Interviewer: The target is a DUF732 domain-containing protein from Mycolicibacterium, possibly just one domain of it: MAALLVGAGGVVAAAPANAGKDDDEFIELLDIEGVPYANETEVIRAGKQYCLDRSRPNANMGQVNNDVMTKMEWSISELQDFARSAMRTLC

The starting binder is a nanobody: QVQLQESGGGLVQAGGSLRLSCAVSGISVSDAYTYWYRQAPGKQRELVAIIYDSGTTRYADSAKGRFTISRDNTKNTVYLQMDNLKPEDTAVYYCNAWVGGNDYWGQGTQVTVSS

How does it sit on the target?

Designer: It lies against a largely helical surface. The binder's Tyr33 and Tyr52 rest on target Arg84, while its Tyr35, Tyr37, Asn96, Trp98 and Asp103 gather around target Arg88. Framework Leu47 covers target Glu28, Leu29 and Ile32, and framework Arg45 pairs with target Glu25. Numbering runs sequentially along each chain, without an antibody scheme. All structures and outcomes here are computed, so experiments might show something different.

Interviewer: The first round changes Tyr33 to His in CDR1 and Tyr104 to Phe in CDR3. What happens?

Designer: The modelled interaction gets stronger, and this becomes the parent, the design that further substitutions build on. The pose shifts, with His33 lying against target Arg84 as the tyrosine did. Neither residue at binder position 104 makes lasting contact. The contacts don't explain the gain, and neither substitution can be credited alone.

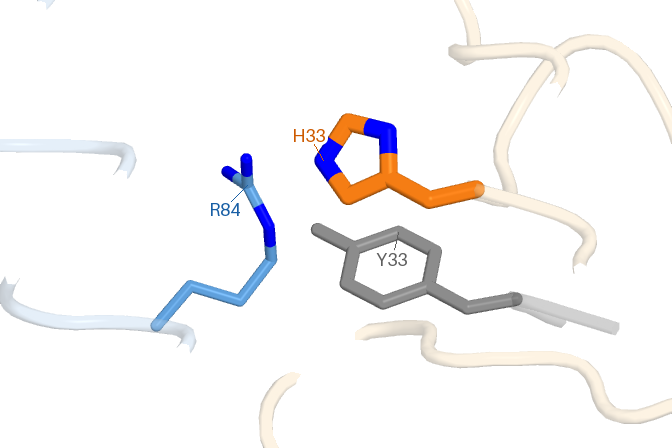
Tyr33 to His beside target Arg84, with the old side chain gray, the new one orange and target residues blue. Only one of the repeated predictions is pictured each time, with dashes for its possible hydrogen bonds; the text follows the consensus of the predictions, so the two can differ.

Interviewer: What about Trp98 to Tyr, in CDR3?

Designer: It is predicted to bind worse, so the parent stays. The tryptophan spans target Arg84, Met87 and Arg88, whereas tyrosine keeps only Arg88. The binder shifts and its Ile50 reaches target Ile32, but that apparently doesn't make up for the smaller ring's lost coverage in this setting.

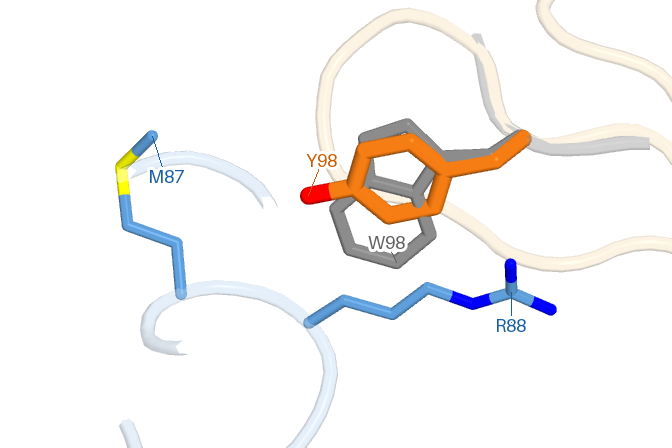
Trp98 to Tyr near target Met87 and Arg88, with the old binder laid onto the new pose.

Interviewer: And Trp98 to Phe?

Designer: The modelled interaction is weaker here too, and Trp98 remains. In a shifted pose, phenylalanine touches target Arg84 and Arg88 but misses Met87. Aromatic faces suit arginine's flat, charged end, and in this parent the broader tryptophan seems to serve better than either single ring.

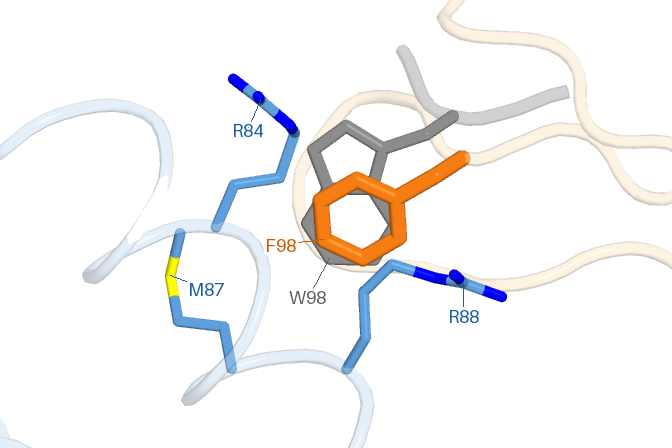
Trp98 to Phe with target Arg84, Met87 and Arg88.

Interviewer: What does Tyr35 to Gly do in CDR1?

Designer: Predicted binding is far worse, and the variant is dropped. In the parent, Tyr35 hydrogen-bonds to target Arg84 and leans on Arg88. Glycine has no side chain for either job and makes the backbone more flexible. No reliable pose emerges, so a gap in the interface is a plausible cause, though only an inference.

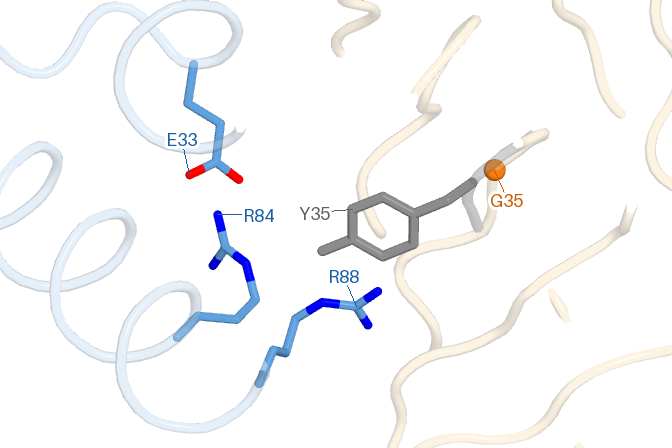
Tyr35 to Gly laid onto the parent's pose, with target Glu33, Arg84 and Arg88.

Interviewer: Suppose Tyr59 goes to Asp in CDR2, and Asp103 to Trp in CDR3?

Designer: The modelled interaction becomes much weaker, so neither is kept. Tyr59 only grazes target Ile32, while Asp103 forms a salt bridge with target Arg88. The variant has no dependable placement. Trading that negative charge for a bulky ring is a likely cost, but the new aspartate could also contribute.

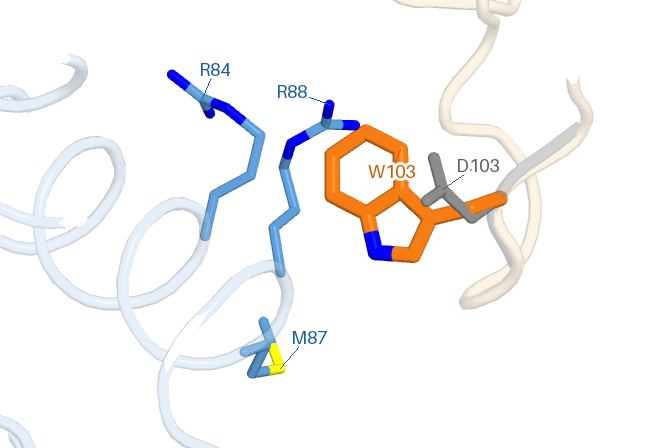
Asp103 to Trp laid onto the parent's pose, with target Arg84, Met87 and Arg88.

Interviewer: How do Tyr52 to Ile and Tyr59 to His fare, both in CDR2?

Designer: They are predicted to bind far worse, and the parent stands. Tyr52 hydrogen-bonds to target Glu33 and rests against Arg84. Isoleucine offers that charged patch no polar group, which may be the trouble. With the pose uncertain and Tyr59's light touch on target Ile32 also altered, the blame can't be divided.

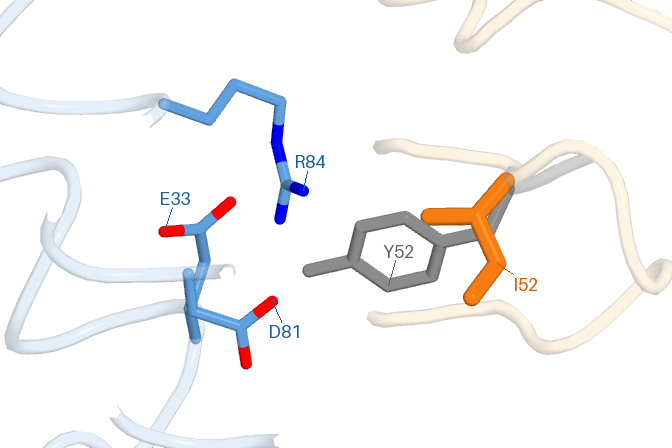
Tyr52 to Ile laid onto the parent's pose, with target Glu33, Asp81 and Arg84.

Interviewer: Next is Tyr35 to Gln together with Asn96 to Tyr, in CDR3.

Designer: That pair greatly weakens the modelled interaction and is discarded. Both original residues touch target Arg88, Tyr35 through packing and Asn96 through a hydrogen bond. Glutamine gives up a ring, while the new tyrosine may crowd the arginine, but there is no trustworthy pose to check this against.

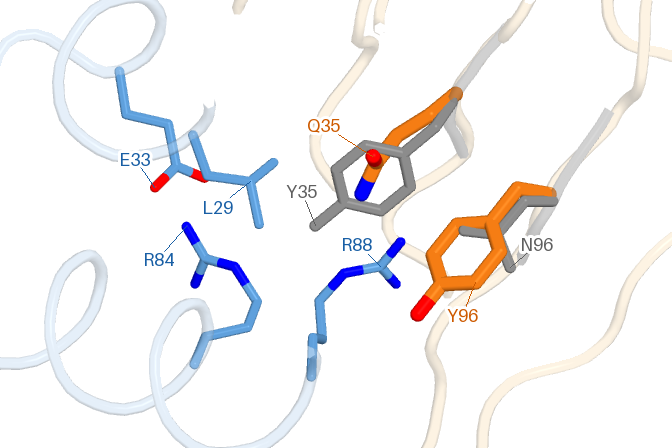
Tyr35 to Gln and Asn96 to Tyr laid onto the parent's pose, with target Leu29, Glu33, Arg84 and Arg88.

Interviewer: What comes of Ile50 to Thr, in CDR2?

Designer: A large drop in predicted binding, so Ile50 stays. It packs against target Glu33, next to Ile32. Threonine is also branched, but shorter and polar, and the variant finds no convincing pose. Its hydroxyl may be poorly suited to a spot that a hydrocarbon side chain filled.

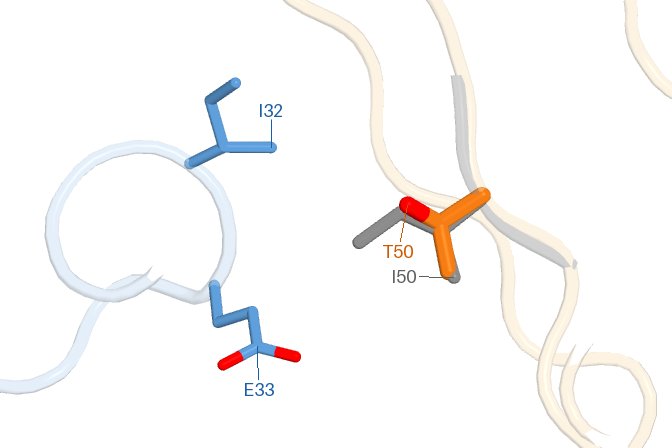
Ile50 to Thr laid onto the parent's pose, with target Ile32 and Glu33.

Interviewer: And Arg58 to Tyr, also in CDR2?

Designer: This is expected to bind much worse and isn't carried forward. Arg58 lies against target Ile32, whereas the tyrosine variant can't be placed with confidence. Arginine's flexible stem can drape over a hydrophobic residue, and its charge suits the flanking target Asp31 and Glu33. A stiff, neutral ring probably can't do both.

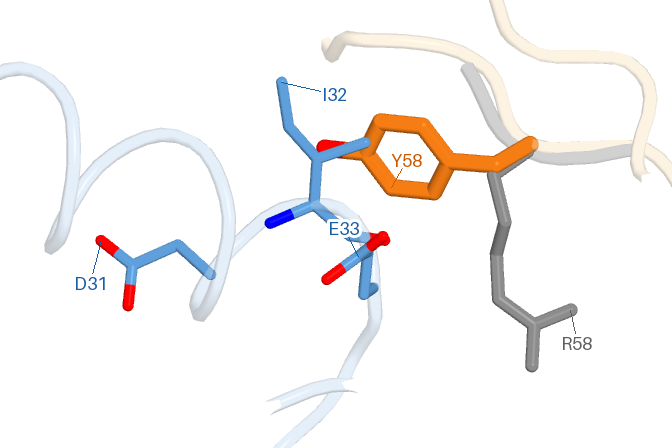
Arg58 to Tyr laid onto the parent's pose, with target Asp31, Ile32 and Glu33.

Interviewer: What if CDR1 takes His33 to Leu and Tyr35 to Trp?

Designer: The modelled interaction is far weaker, and both are set aside. His33 and Tyr35 each engage target Arg84, and Tyr35 also touches Arg88. Leucine removes a polar ring, while tryptophan adds bulk and lacks the hydroxyl. Either could explain why no clear pose forms.

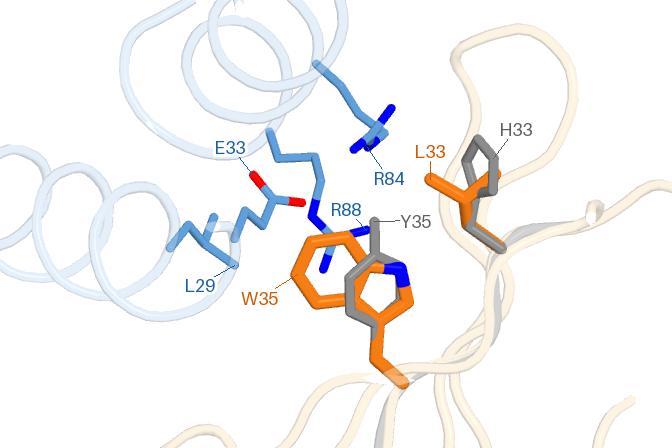
Tyr35 to Trp and His33 to Leu laid onto the parent's pose, with target Leu29, Glu33, Arg84 and Arg88.

Interviewer: How about Tyr52 to Lys?

Designer: It is predicted to bind better and becomes the new parent. Where tyrosine hydrogen-bonded to target Glu33 and packed against Arg84, lysine forms salt bridges with target Glu33 and Asp81. The pose shifts, bringing the binder's Ile50 onto target Ile32. Lysine does sit near the like-charged Arg84, but pairing with the acids appears to outweigh that.

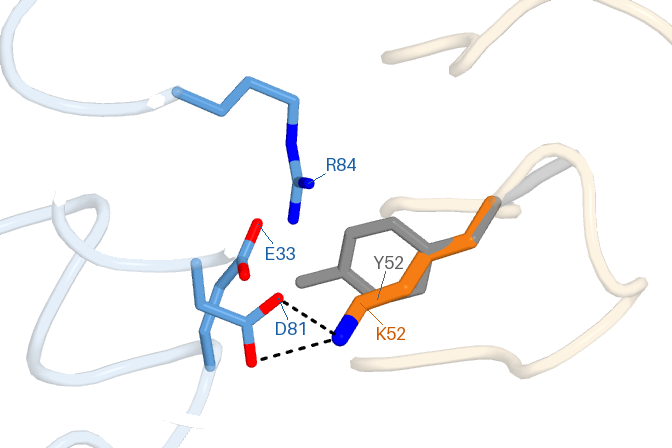
Tyr52 to Lys with target Glu33, Asp81 and Arg84, the old binder laid onto the new pose.

Interviewer: With Lys52 in place, what does Arg58 to Phe do?

Designer: It makes the modelled interaction much weaker, so Arg58 is retained. The arginine now lies along both Ile32 and Glu33 of the target. Phenylalanine might suit the isoleucine but offers no charge for the glutamate, and its pose is unresolved. Hydrophobic bulk alone seems insufficient here.

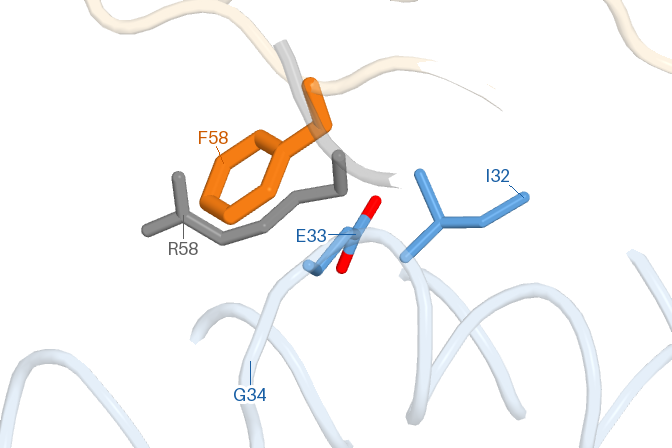
Arg58 to Phe with target Ile32, Glu33 and Gly34.

Interviewer: And Tyr35 to Leu combined with Arg58 to Ser?

Designer: Predicted binding falls a long way, leaving the parent unchanged. Tyr35 packs against target Leu29 and Arg88 and hydrogen-bonds to Arg84, a bond leucine cannot make. Serine lacks the reach and charge that Arg58 brings to target Ile32 and Glu33. No credible pose remains, and the two effects can't be separated.

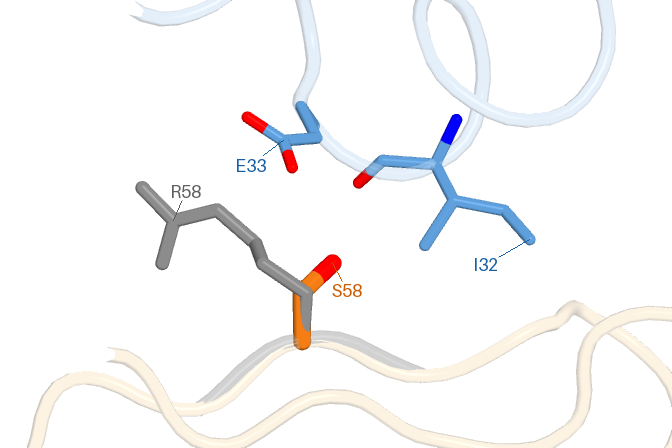
Arg58 to Ser laid onto the parent's pose, with target Ile32 and Glu33.

Interviewer: What happens with Asn96 to Trp and Asp103 to Tyr?

Designer: The pair is predicted to bind far worse and is dropped. Asn96's hydrogen bond and Asp103's salt bridge both hold target Arg88. Large rings replace these compact polar partners, and the binder has no well-defined position. Lost charge, crowding or both could be responsible.

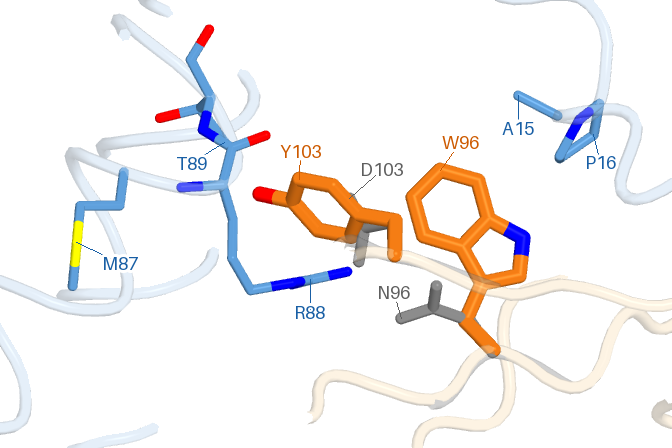
Asp103 to Tyr and Asn96 to Trp laid onto the parent's pose, with target Ala15, Pro16, Met87, Arg88 and Thr89.

Interviewer: This round combines Ile50 to Val with Trp98 to Tyr. How does it go?

Designer: The modelled interaction gets stronger, and both substitutions enter the parent. Val50 keeps target Ile32 but releases Glu33, while Tyr98 keeps target Arg84 and Arg88 but releases Met87. As the pose shifts, the binder's Tyr35 leaves those arginines and hydrogen-bonds to target Glu33. Its His33 gains a hydrogen bond to target Asp81, and its Lys52 gains one to the backbone of target Glu33 while moving clear of Arg84.

The smaller side chains may allow this reseating. Trp98 to Tyr alone weakened predicted binding before Lys52 and Val50 were present, so its effect may depend on context, and neither substitution earns sole credit. Valine is about threonine's size, which hints that polarity was the earlier problem at position 50, although the parents differ.

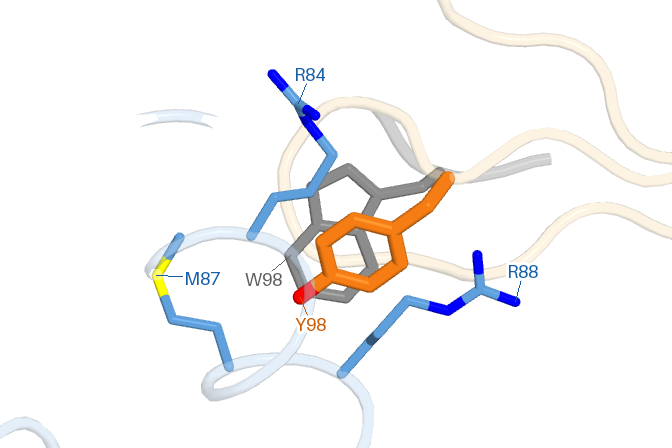
Trp98 to Tyr with target Arg84, Met87 and Arg88.

Interviewer: From there, what about Arg58 to Tyr with Tyr98 to Val?

Designer: Much worse predicted binding follows, and neither is adopted. In this parent, Arg58 hydrogen-bonds to the backbone of target Asp31 and Ile32 and lies along Ile32, Glu33 and Gly34. Tyrosine is unlikely to reproduce that, and valine removes the ring resting on target Arg84 and Arg88. The variant's placement is unreliable, and either loss could matter.

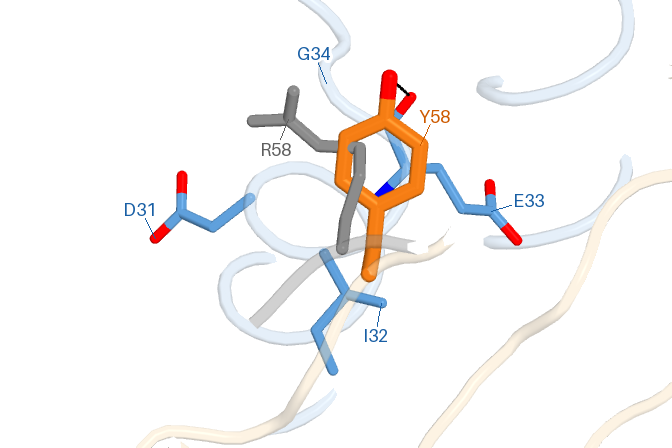
Arg58 to Tyr with target Asp31, Ile32, Glu33 and Gly34.

Interviewer: And Tyr35 to Phe alongside Arg58 to Tyr?

Designer: The modelled interaction weakens sharply, so the parent holds. Phenylalanine could still meet target Leu29, but lacks the hydroxyl Tyr35 offers target Glu33. Arg58's backbone bonds are presumably forfeited too, as no firm pose appears. Since Arg58 to Tyr was already costly alone in an earlier parent, this says little about the hydroxyl's worth.

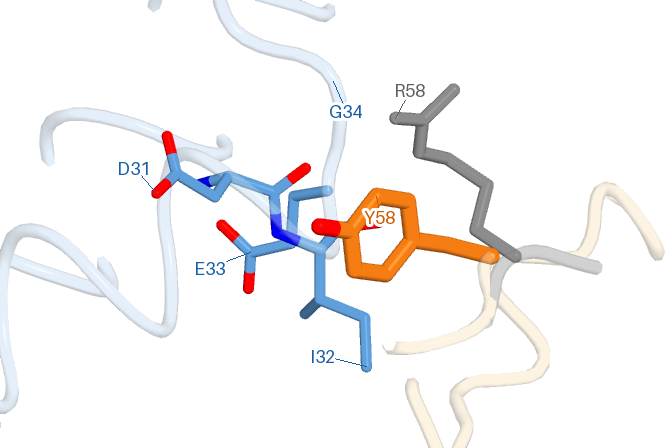
Arg58 to Tyr laid onto the parent's pose, with target Asp31, Ile32, Glu33 and Gly34.

Interviewer: What does Asn96 to Ser do?

Designer: It is predicted to bind far worse, so Asn96 stays. Serine still hydrogen-bonds to target Arg88, but the pose shifts. The binder's His33 loses its bond to target Asp81, and Lys52 and Arg58 lose theirs to the backbone of target Glu33 and Asp31, respectively. Tyr35 regains target Arg88, while Lys52 again nears the like-charged Arg84. The shorter side chain may keep its own bond at the expense of the wider fit.

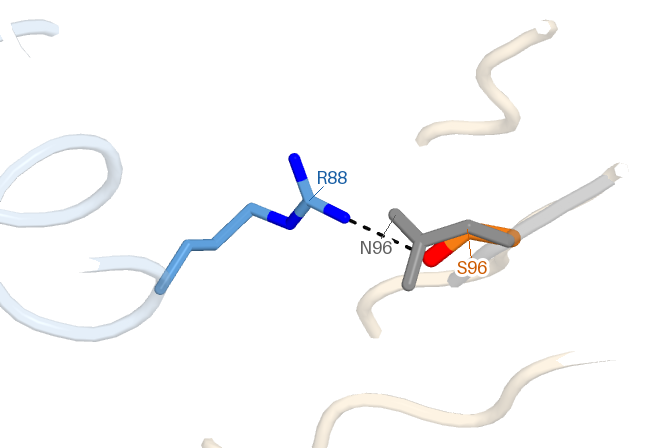
Asn96 to Ser with target Arg88, the old binder laid onto the new pose.

Interviewer: Which design comes out best overall?

Designer: The one carrying Tyr33 to His, Ile50 to Val, Tyr52 to Lys, Trp98 to Tyr and Tyr104 to Phe. It is predicted to bind far better than the start, with a confidently modelled interface: QVQLQESGGGLVQAGGSLRLSCAVSGISVSDAHTYWYRQAPGKQRELVAVIKDSGTTRYADSAKGRFTISRDNTKNTVYLQMDNLKPEDTAVYYCNAYVGGNDFWGQGTQVTVSS

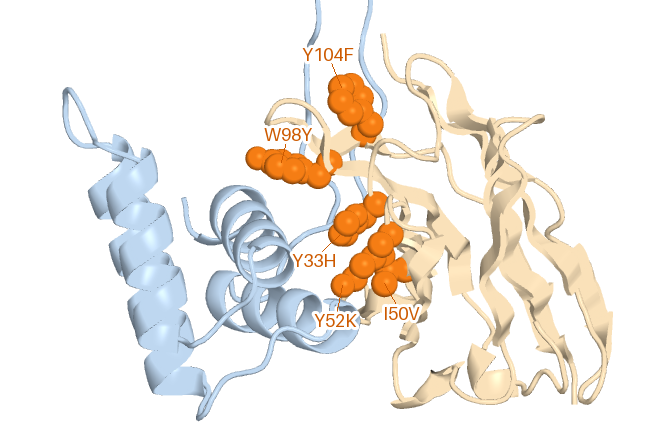
The whole final complex, with the target pale blue, the binder pale orange and side chains that differ from the start as orange spheres.

Interviewer: What does this target want from a binder?

Designer: The predictions favor positive, flexible side chains along its acidic stretch: Lys52 by target Glu33 and Asp81, and Arg58 along target Asp31 to Gly34. Around target Arg84 and Arg88, they favor rings at binder positions 33 and 98, with Asn96 and Asp103 as polar partners for Arg88. Tyr35 links target Leu29 and Glu33, and hydrophobic Val50 covers target Ile32. The framework contributes too, with Leu47 on target Glu28, Leu29 and Ile32, Arg45 paired with target Glu25, and Tyr94 and Trp105 against target Pro16, though no round varies these.

The predictions argue against replacing Tyr35 or Arg58, putting threonine at 50 or shortening Asn96. Bulky rings at 96 and 103 also look unfavorable, though they appear only in paired substitutions.